Designing a nanobody against a Parabacteroides DUF3874 domain

A binder at this site must cover a largely polar surface of strands and loops, where acidic and basic side chains, threonines and exposed backbone surround a few nonpolar groups. Any polar group it buries gives up water and needs a new partner. The target is a DUF3874 domain-containing protein from Parabacteroides, possibly a single domain of it, and the binder is a nanobody (VHH). All structures and binding effects here are model predictions, so experiments might show otherwise.

Target sequence: MPVEEQLFFQYFRLPETGEQGELLPAAEILRRIEQRNKIKSGIRNMALFGRLLLKNNVTKKHTKTGNYYHVIEI

Starting nanobody: QVQLVESGGGLVQAGGSLRLSCAASGFIDDVWRMEWYRQAPGKEREGLALIYTEGHGTRYADSVKGRFTISRDNAKNTVYLQMNSLKPEDTAVYYCNVEEASPDGRLYPYWGQGTQVTVSA

Modelled complex:
């Protein structure tokens, strides 16, 4: 499992039935992971991170301000 | 102003089937998710089945998987719940939930008033 997937699932999970969750841009998801995991901030390719989220069945909502991902922070 | 209206509830014998419908009384912009819930007396509300408007398909609670099917009609903004192989423990008030997503990702839920489903032994 790539380290980005491991970090994502350490701090986030997918919503199930009956759970509202949040819609967050990939950059905000990464920002929260970095804040909690205390790793150095690096410039990341958000499109690559977004595709990794989709590969892991995270639901995407496209809006006028960009792509948002449906998640629950643990 | 906008209300969701559930219909199709009633009394049915165990093993039977019902089809619930939920329609909005007005316009809701950018509906992104629709879901059915139920609540039996003395129990917490349970999410049962959800459907996304932009792919990603459907999801089901384990308690109804294989017996219930959620579907939608994009032209009417209507969501359905086909309930098969009904059991007395499915007795509950069934609620429709429709969620609007704003352009900045904020979620705005709409709820129906519910429809009673009673399954006799």
């Amino acid at each position: 499992m790539p380290v980005e997937e491991q970090l994502f699932f350490q701090y986030f999970r997918l919503p199930e039935t009956g759970e509202q969750g949040e819609l967050l841009p990939a950059a905000e998801i990464l920002r929260r992971i970095e804040q909690r995991n205390k790793i150095k901030s690096g410039i990341r390719n958000m499109a690559l991170f977004g595709r990794l989220l989709l590969k892991n069945n995270v639901t995407k909502k496209h809006t006028k301000t960009g792509n948002y991902y449906h998640v629950i922070e643990i | 102003q906008v209300q969701l209206v559930e219909s199709g509830g009633g009394l049915v014998q165990a093993g039977g089937s019902l089809r619930l419908s939920c329609a909005a009384s007005g316009f809701i912009d950018d509906v992104w998710r629709m879901e059915w819930y139920r609540q039996a007396p003395g129990k917490e509300r349970e999410g049962l089945a959800l459907i996304y408007t932009e792919g990603h398909g459907t999801r089901y609670a384990d308690s109804v998987k294989g017996r219930f099917t959620i579907s939608r009609d994009n032209a009417k903004n209507t969501v359905y719940l086909q309930m098969n192989s009904l059991k007395p423990e499915d007795t509950a008030v069934y609620y429709c939930n429709v969620e609007e997503a704003s352009p900045d990702g904020r979620l705005y839920p709409y709820w129906g008033q519910g429809t009673q489903v009673t399954v006799s032994a």

Residues are numbered sequentially along each chain, not by an antibody scheme. In the starting model, the nanobody's framework and parts of its binding loops CDR1 and CDR2 meet the target loop around Thr17. Nanobody Trp32 rests on the target's strand residues Leu23, Lys61 and His70, while CDR3 reaches target Thr63, Thr65 and Tyr68. Each design mutates the running best and is compared with it.

1. Ser102→Asp and Pro103→Asp, both in CDR3, together have a positive predicted effect. Position 102 only grazes target Thr63, before and after. Asp103 keeps the hydrogen bonds that the proline's backbone makes to target Thr63 and Thr65, and adds packing against Lys64. Extra negative charge plausibly suits this lysine-bearing loop, although neither mutation can be credited alone. Both are carried forward in the new running best.

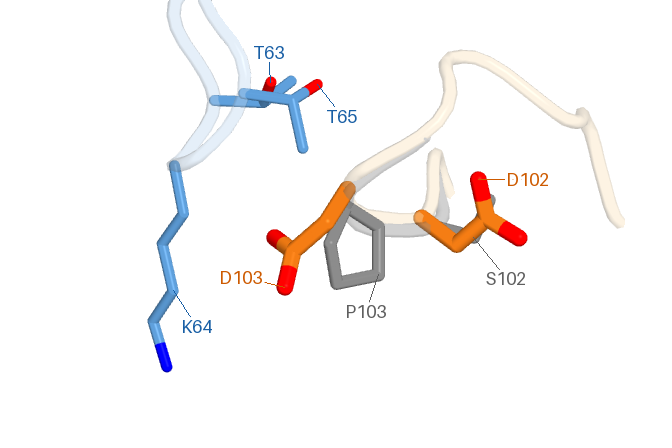
Ser102→Asp and Pro103→Asp beside target Thr63, Lys64 and Thr65, with old side chains gray, new ones orange and target residues blue. These views use one predicted model apiece and draw its polar contacts as dashes; a bond that most other predictions lack is treated as absent in the text.

2. Tyr52→Met in CDR2 is predicted to destabilize the complex greatly. The tyrosine packs against target Thr59 and His70 and hydrogen-bonds to the histidine; with methionine, no reliable binding arrangement emerges. A flexible thioether probably cannot replace a rigid ring tipped with a hydroxyl, so Tyr52 stays.

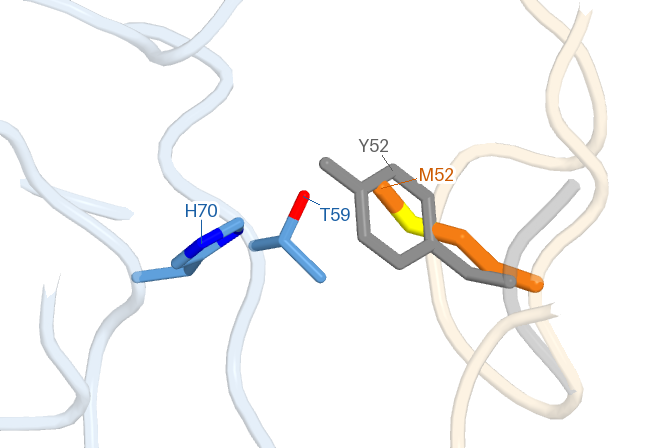
Tyr52→Met with target Thr59 and His70.

3. For Gly105→Pro in CDR3, the predicted effect is strongly negative. The glycine makes only slight contact with target Leu23 and Tyr68, yet the mutant cannot be placed on the target with confidence. Glycine's small size and backbone freedom may let this loop settle against the surface. The mutation is dropped.

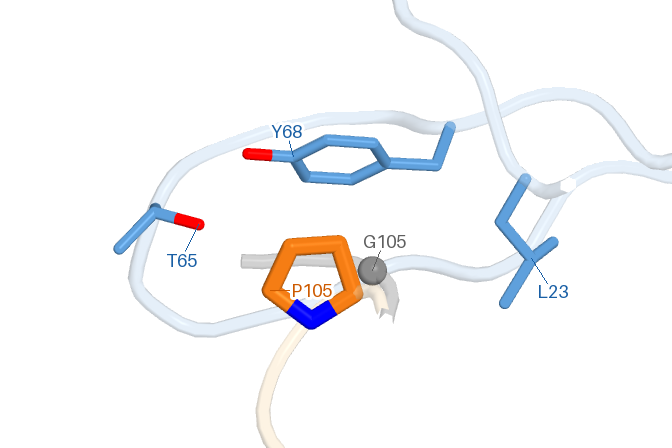
Gly105→Pro near target Leu23, Thr65 and Tyr68.

4. Asp104→Arg in CDR3 leaves predicted stability essentially unchanged. Aspartate and arginine alike merely brush target Thr65 and Tyr68. Tolerance of a charge reversal suggests that this side chain faces mostly water. With nothing gained, the running best keeps Asp104.

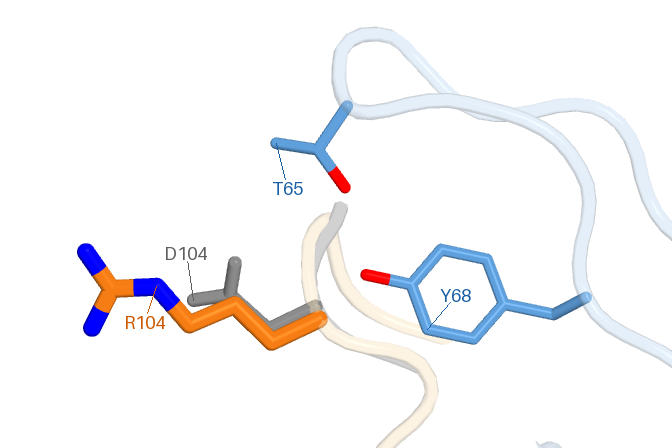
Asp104→Arg beside target Thr65 and Tyr68.

5. Glu54→Pro in CDR2 has a large negative predicted effect and is rejected. The glutamate forms a salt bridge with target Lys61, whereas the proline design has no dependable docking geometry. Proline removes the charge, but it also removes a backbone NH and restricts the loop's shape, so the salt bridge need not be the explanation.

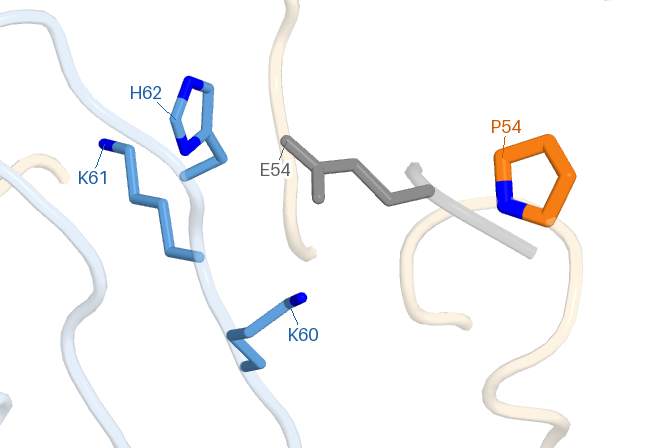
Glu54→Pro with target Lys60, Lys61 and His62.

6. Combining Glu54→Asp in CDR2 with Gly105→Pro in CDR3 is predicted to be severely destabilizing. The running best pairs Glu54 with target Lys61 and holds Gly105 lightly against Leu23 and Tyr68; the mutant's placement is too uncertain to assign contacts. Gly105→Pro does this alone in design 3, so the result says little about Asp54. Neither mutation is kept.

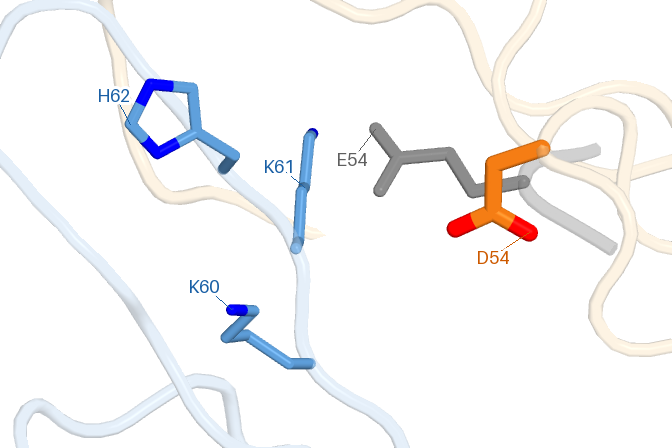
Glu54→Asp near target Lys60, Lys61 and His62.

7. With Glu54→Asp alone, the predicted effect is neutral. Aspartate is shorter by a methylene group, and the salt bridge to target Lys61 fades to a marginal contact. That bridge therefore seems dispensable, perhaps because nanobody Asp30 also pairs with the lysine. This points to backbone restriction as the likelier trouble in design 5. The running best retains Glu54.

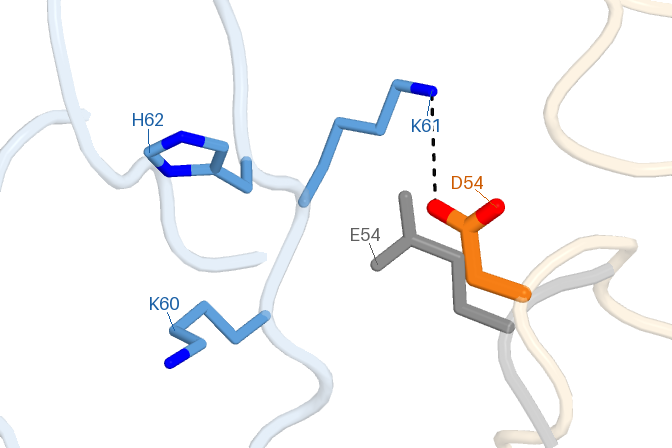
Glu54→Asp beside target Lys60, Lys61 and His62.

8. Leu48→Glu in the framework and Tyr52→Asn in CDR2 are together predicted to destabilize the complex sharply. Leu48 only skims target Thr17, while Tyr52 engages Thr59 and His70, and the mutant yields no trustworthy complex. Asparagine can hydrogen-bond but lacks tyrosine's reach and flat face, and a charge at 48 could disturb the nanobody's own packing. These effects cannot be separated, and both mutations are discarded.

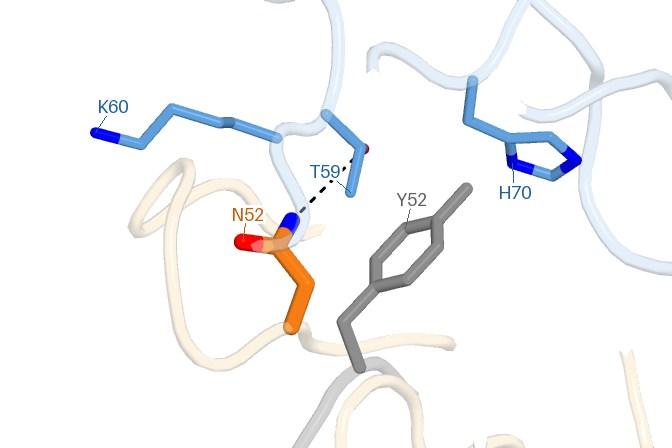
Tyr52→Asn with target Thr59, Lys60 and His70.

9. The predicted effect of Ala101→Leu in CDR3 is strongly negative. Alanine's methyl group lies against target Lys61, and with leucine the model finds no convincing fit. Nanobody Asp30, Trp32 and Glu54 surround the same lysine, so there is probably little room for a larger, branched side chain. Ala101 remains.

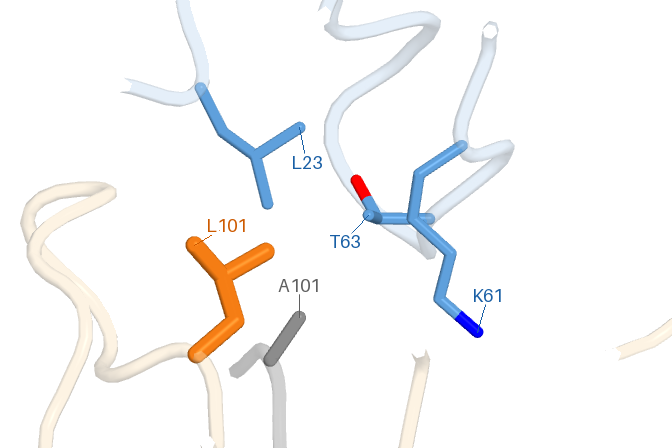
Ala101→Leu among target Leu23, Lys61 and Thr63.

10. Ala49→Ser in the framework with Gly105→Gln in CDR3 has a negative predicted effect. Position 49 stays in faint contact with target Thr17. Gln105 packs against target Leu23, Thr63 and Tyr68 and hydrogen-bonds to Lys61, and nanobody Trp32, Arg59 and Leu107 also gain contacts. However, Glu54 loses its salt bridge, and Asp103 loses its backbone bond to target Thr63 and its packing on Lys64. The glutamine may be displacing CDR3, though it is not tested alone. The pair is set aside.

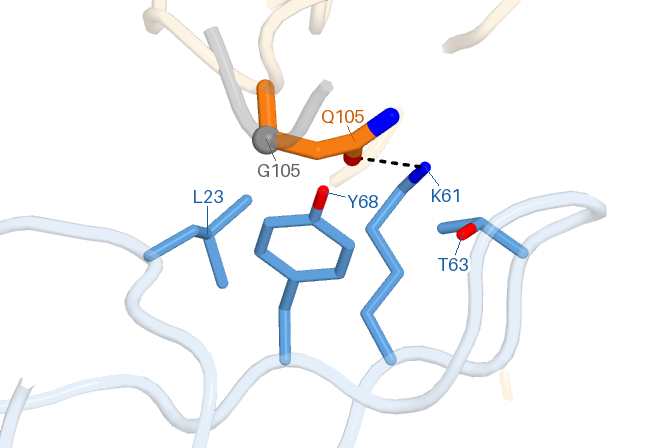
Gly105→Gln with target Leu23, Lys61, Thr63 and Tyr68.

11. Leu50→Phe in CDR2 is predicted to stabilize the complex. Leucine packs only on target Thr17, whereas phenylalanine extends across Pro15, Glu16 and Thr17. Nanobody Arg59 also gains a salt bridge with target Glu16. The broad ring probably covers this loop more fully, and aromatic faces pack well against proline. Phe50 joins Asp102 and Asp103 in the new running best.

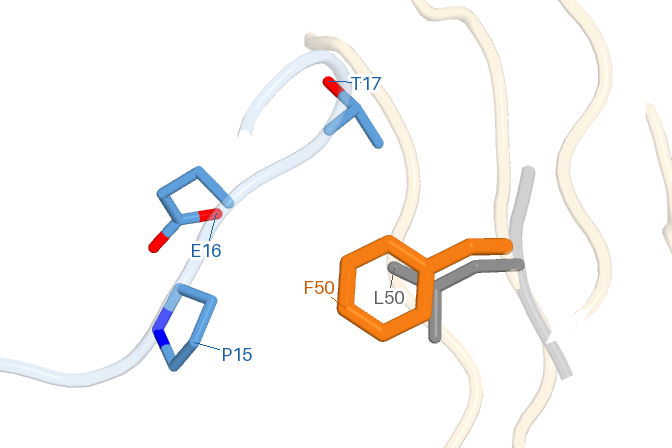
Leu50→Phe against target Pro15, Glu16 and Thr17.

12. Gly47→Arg in the framework carries a large negative predicted effect. The glycine's backbone hydrogen-bonds to target Thr17, and the arginine design cannot be docked with any certainty. The target loop likely approaches too closely to leave space for a long, charged side chain. Gly47 is retained.

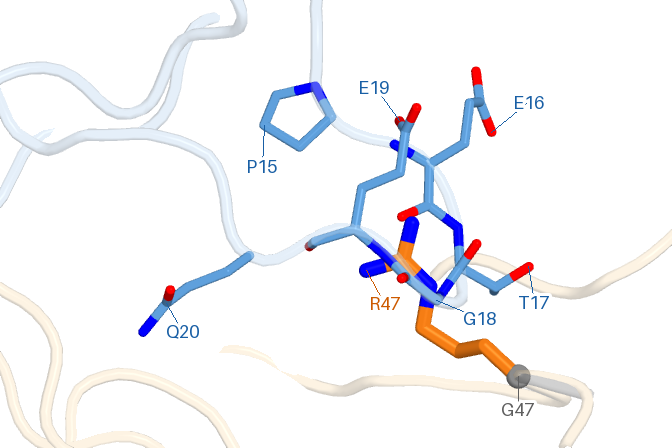
Gly47→Arg laid onto the earlier design's pose, beside the target loop from Pro15 to Gln20.

13. Ala49→Asn in the framework, paired with Tyr52→Ala in CDR2, is predicted to destabilize the complex greatly. Ala49 has little contact with target Thr17, but truncating Tyr52 removes the ring and hydroxyl that meet target Thr59 and His70. No credible binding mode remains. Given design 2, losing the tyrosine may be explanation enough, leaving the role of Asn49 unknown. Neither is adopted.

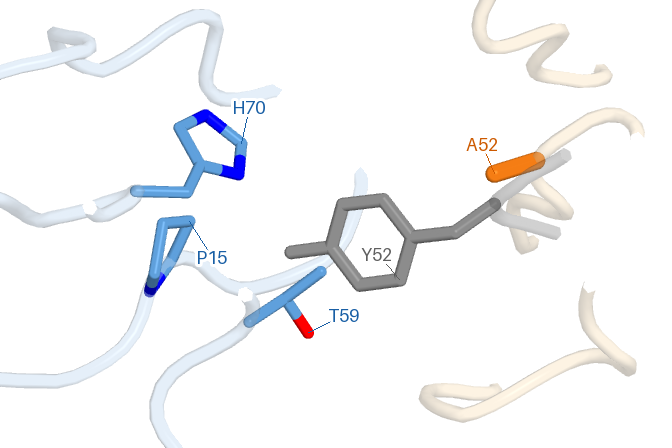
Tyr52→Ala laid onto the earlier design's pose, with target Pro15, Thr59 and His70.

14. For Leu48→Ile in the framework plus Leu107→Asn in CDR3, the predicted effect is strongly negative. Isoleucine, like leucine, just grazes target Thr17. Leu107 packs on target Gln20 and Leu23, but Asn107 keeps only a trace of the Gln20 contact. Elsewhere, nanobody Glu35 stops packing on Thr17, and Arg59 loses its salt bridge to Glu16. A polar amide is a poor partner for target Leu23, making Asn107 the likelier cause, though it is not isolated. Both leucines stay.

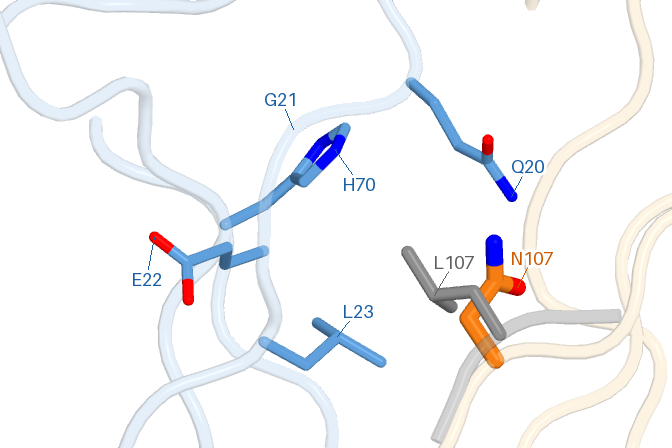
Leu107→Asn near target Gln20, Gly21, Glu22, Leu23 and His70.

15. Phe50→Tyr in CDR2 together with Gly105→Pro in CDR3 is predicted to be highly destabilizing. Tyr50 preserves the packing on target Pro15, Glu16 and Thr17 and adds a hydrogen bond to the Pro15 backbone. Pro105 packs on target Leu23 and Tyr68, and nanobody Asp103 forms a salt bridge with Lys64. Against this, Asp103 loses its backbone bonds to target Thr63 and Thr65, and Asp30 its salt bridge to Lys61. Design 3 makes the proline the main suspect, so Tyr50 cannot be judged separately. Both are dropped.

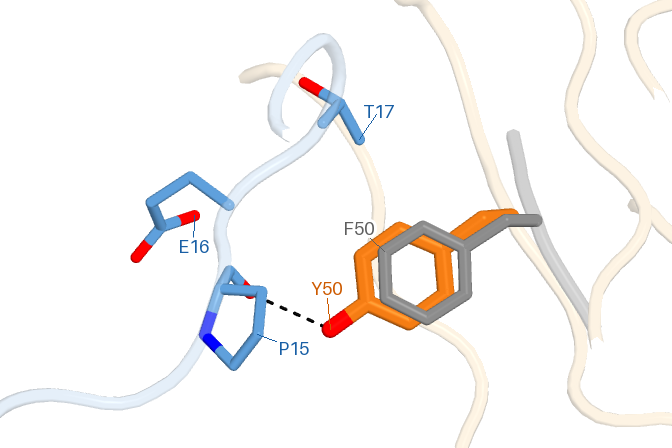
Phe50→Tyr beside target Pro15, Glu16 and Thr17.

16. Gly47→Ala in the framework and Tyr52→Gly in CDR2 jointly have a very negative predicted effect. The mutations add a methyl group where the nanobody backbone bonds to target Thr17 and remove the side chain that meets Thr59 and His70. The resulting complex is too uncertain to interpret. Losing Tyr52 could suffice, so whether alanine fits at 47 remains open. The running best stands.

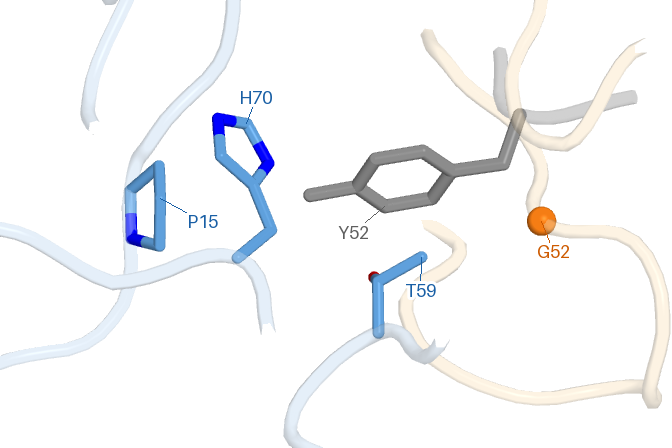
Tyr52→Gly laid near target Pro15, Thr59 and His70.

17. Gly105→Ile in CDR3 is predicted to destabilize the complex. Isoleucine turns glycine's slight contacts into packing against target Leu23, Thr63 and Tyr68, but nanobody Asp103 loses its backbone hydrogen bonds to Thr63 and Thr65. Here a single mutation shows a trade like those in designs 10 and 15: filling space at 105 appears to move the neighboring backbone away from its partners. Gly105 stays.

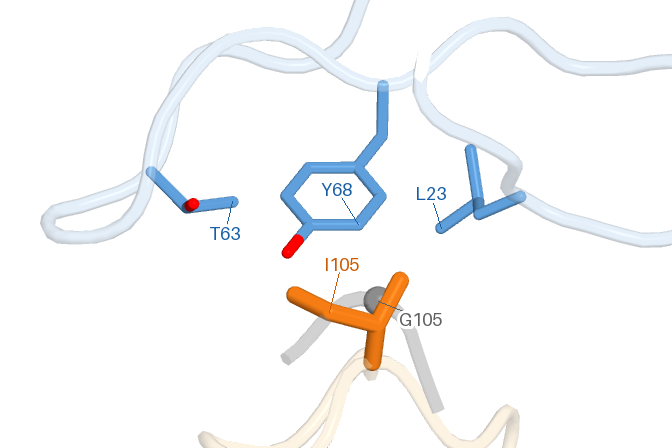
Gly105→Ile with target Leu23, Thr63 and Tyr68.

18. Asp104→Ser in CDR3 makes no appreciable predicted difference. Serine, like aspartate, has only glancing contact with target Thr65 and Tyr68. Acidic, basic and small neutral residues all fare alike here, suggesting that the side chain contributes little. The running best is unchanged.

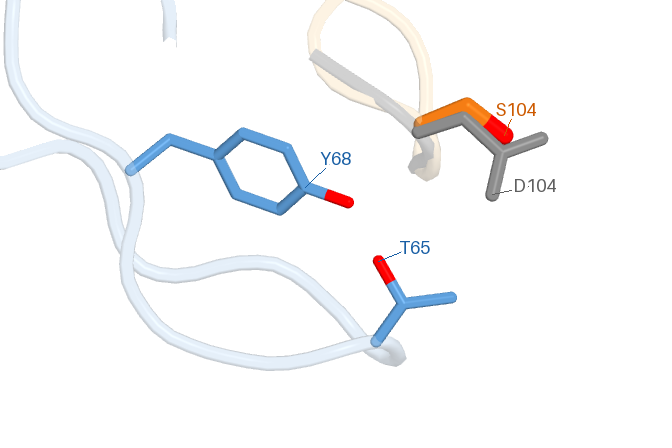
Asp104→Ser beside target Thr65 and Tyr68.

19. The predicted effect of Tyr52→Val in CDR2 is strongly negative, and the mutation is rejected. Valine has neither the reach to span target Thr59 and His70 nor a hydroxyl to bond with the histidine, and no well-defined complex results. As with methionine, nonpolar character alone seems insufficient.

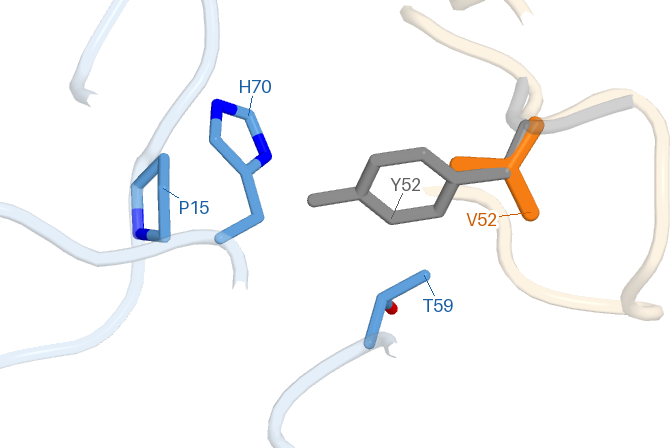
Tyr52→Val laid onto the earlier design's pose, with target Pro15, Thr59 and His70.

The best design overall is design 11, which carries Leu50→Phe, Ser102→Asp and Pro103→Asp. Its interface is modelled with confidence, and its complex is predicted to be far more stable than the starting one.

Final nanobody: QVQLVESGGGLVQAGGSLRLSCAASGFIDDVWRMEWYRQAPGKEREGLAFIYTEGHGTRYADSVKGRFTISRDNAKNTVYLQMNSLKPEDTAVYYCNVEEADDDGRLYPYWGQGTQVTVSA

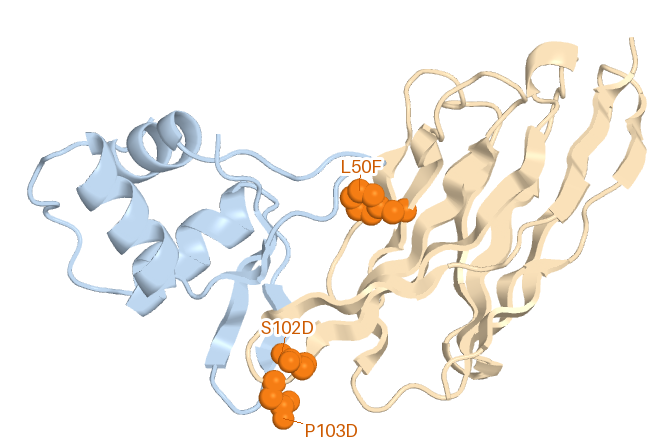
The whole final complex, with the target pale blue, the nanobody pale orange and side chains that differ from the start as orange spheres.

Along the target loop from Pro15 to Glu19, the predictions favor an aromatic ring at nanobody position 50 and glycine at 47, whose backbone bonds to Thr17. Nanobody Arg33, Glu35 and Arg59 supply polar partners for this loop, and Tyr37 packs against it, though none of these is varied. On the target's strands, the predictions favor Tyr52 against Thr59 and His70, a small Ala101 against Lys61, and probably a nonpolar Leu107 against Leu23. Nanobody Trp32 and Asp30, also untested, complete the contacts around target Lys61.

At the target's Thr63 to Thr65 segment, the favored arrangement pairs Asp102 with Asp103 and keeps Gly105, which appears to preserve the backbone hydrogen bonds from position 103. Position 104 tolerates varied polar residues, and 54 accepts either acid. The predictions argue against replacing Tyr52 with a nonaromatic residue, placing proline at 54 or 105, and adding bulk at 47, 101 or 105, where even new contacts can cost more than they bring.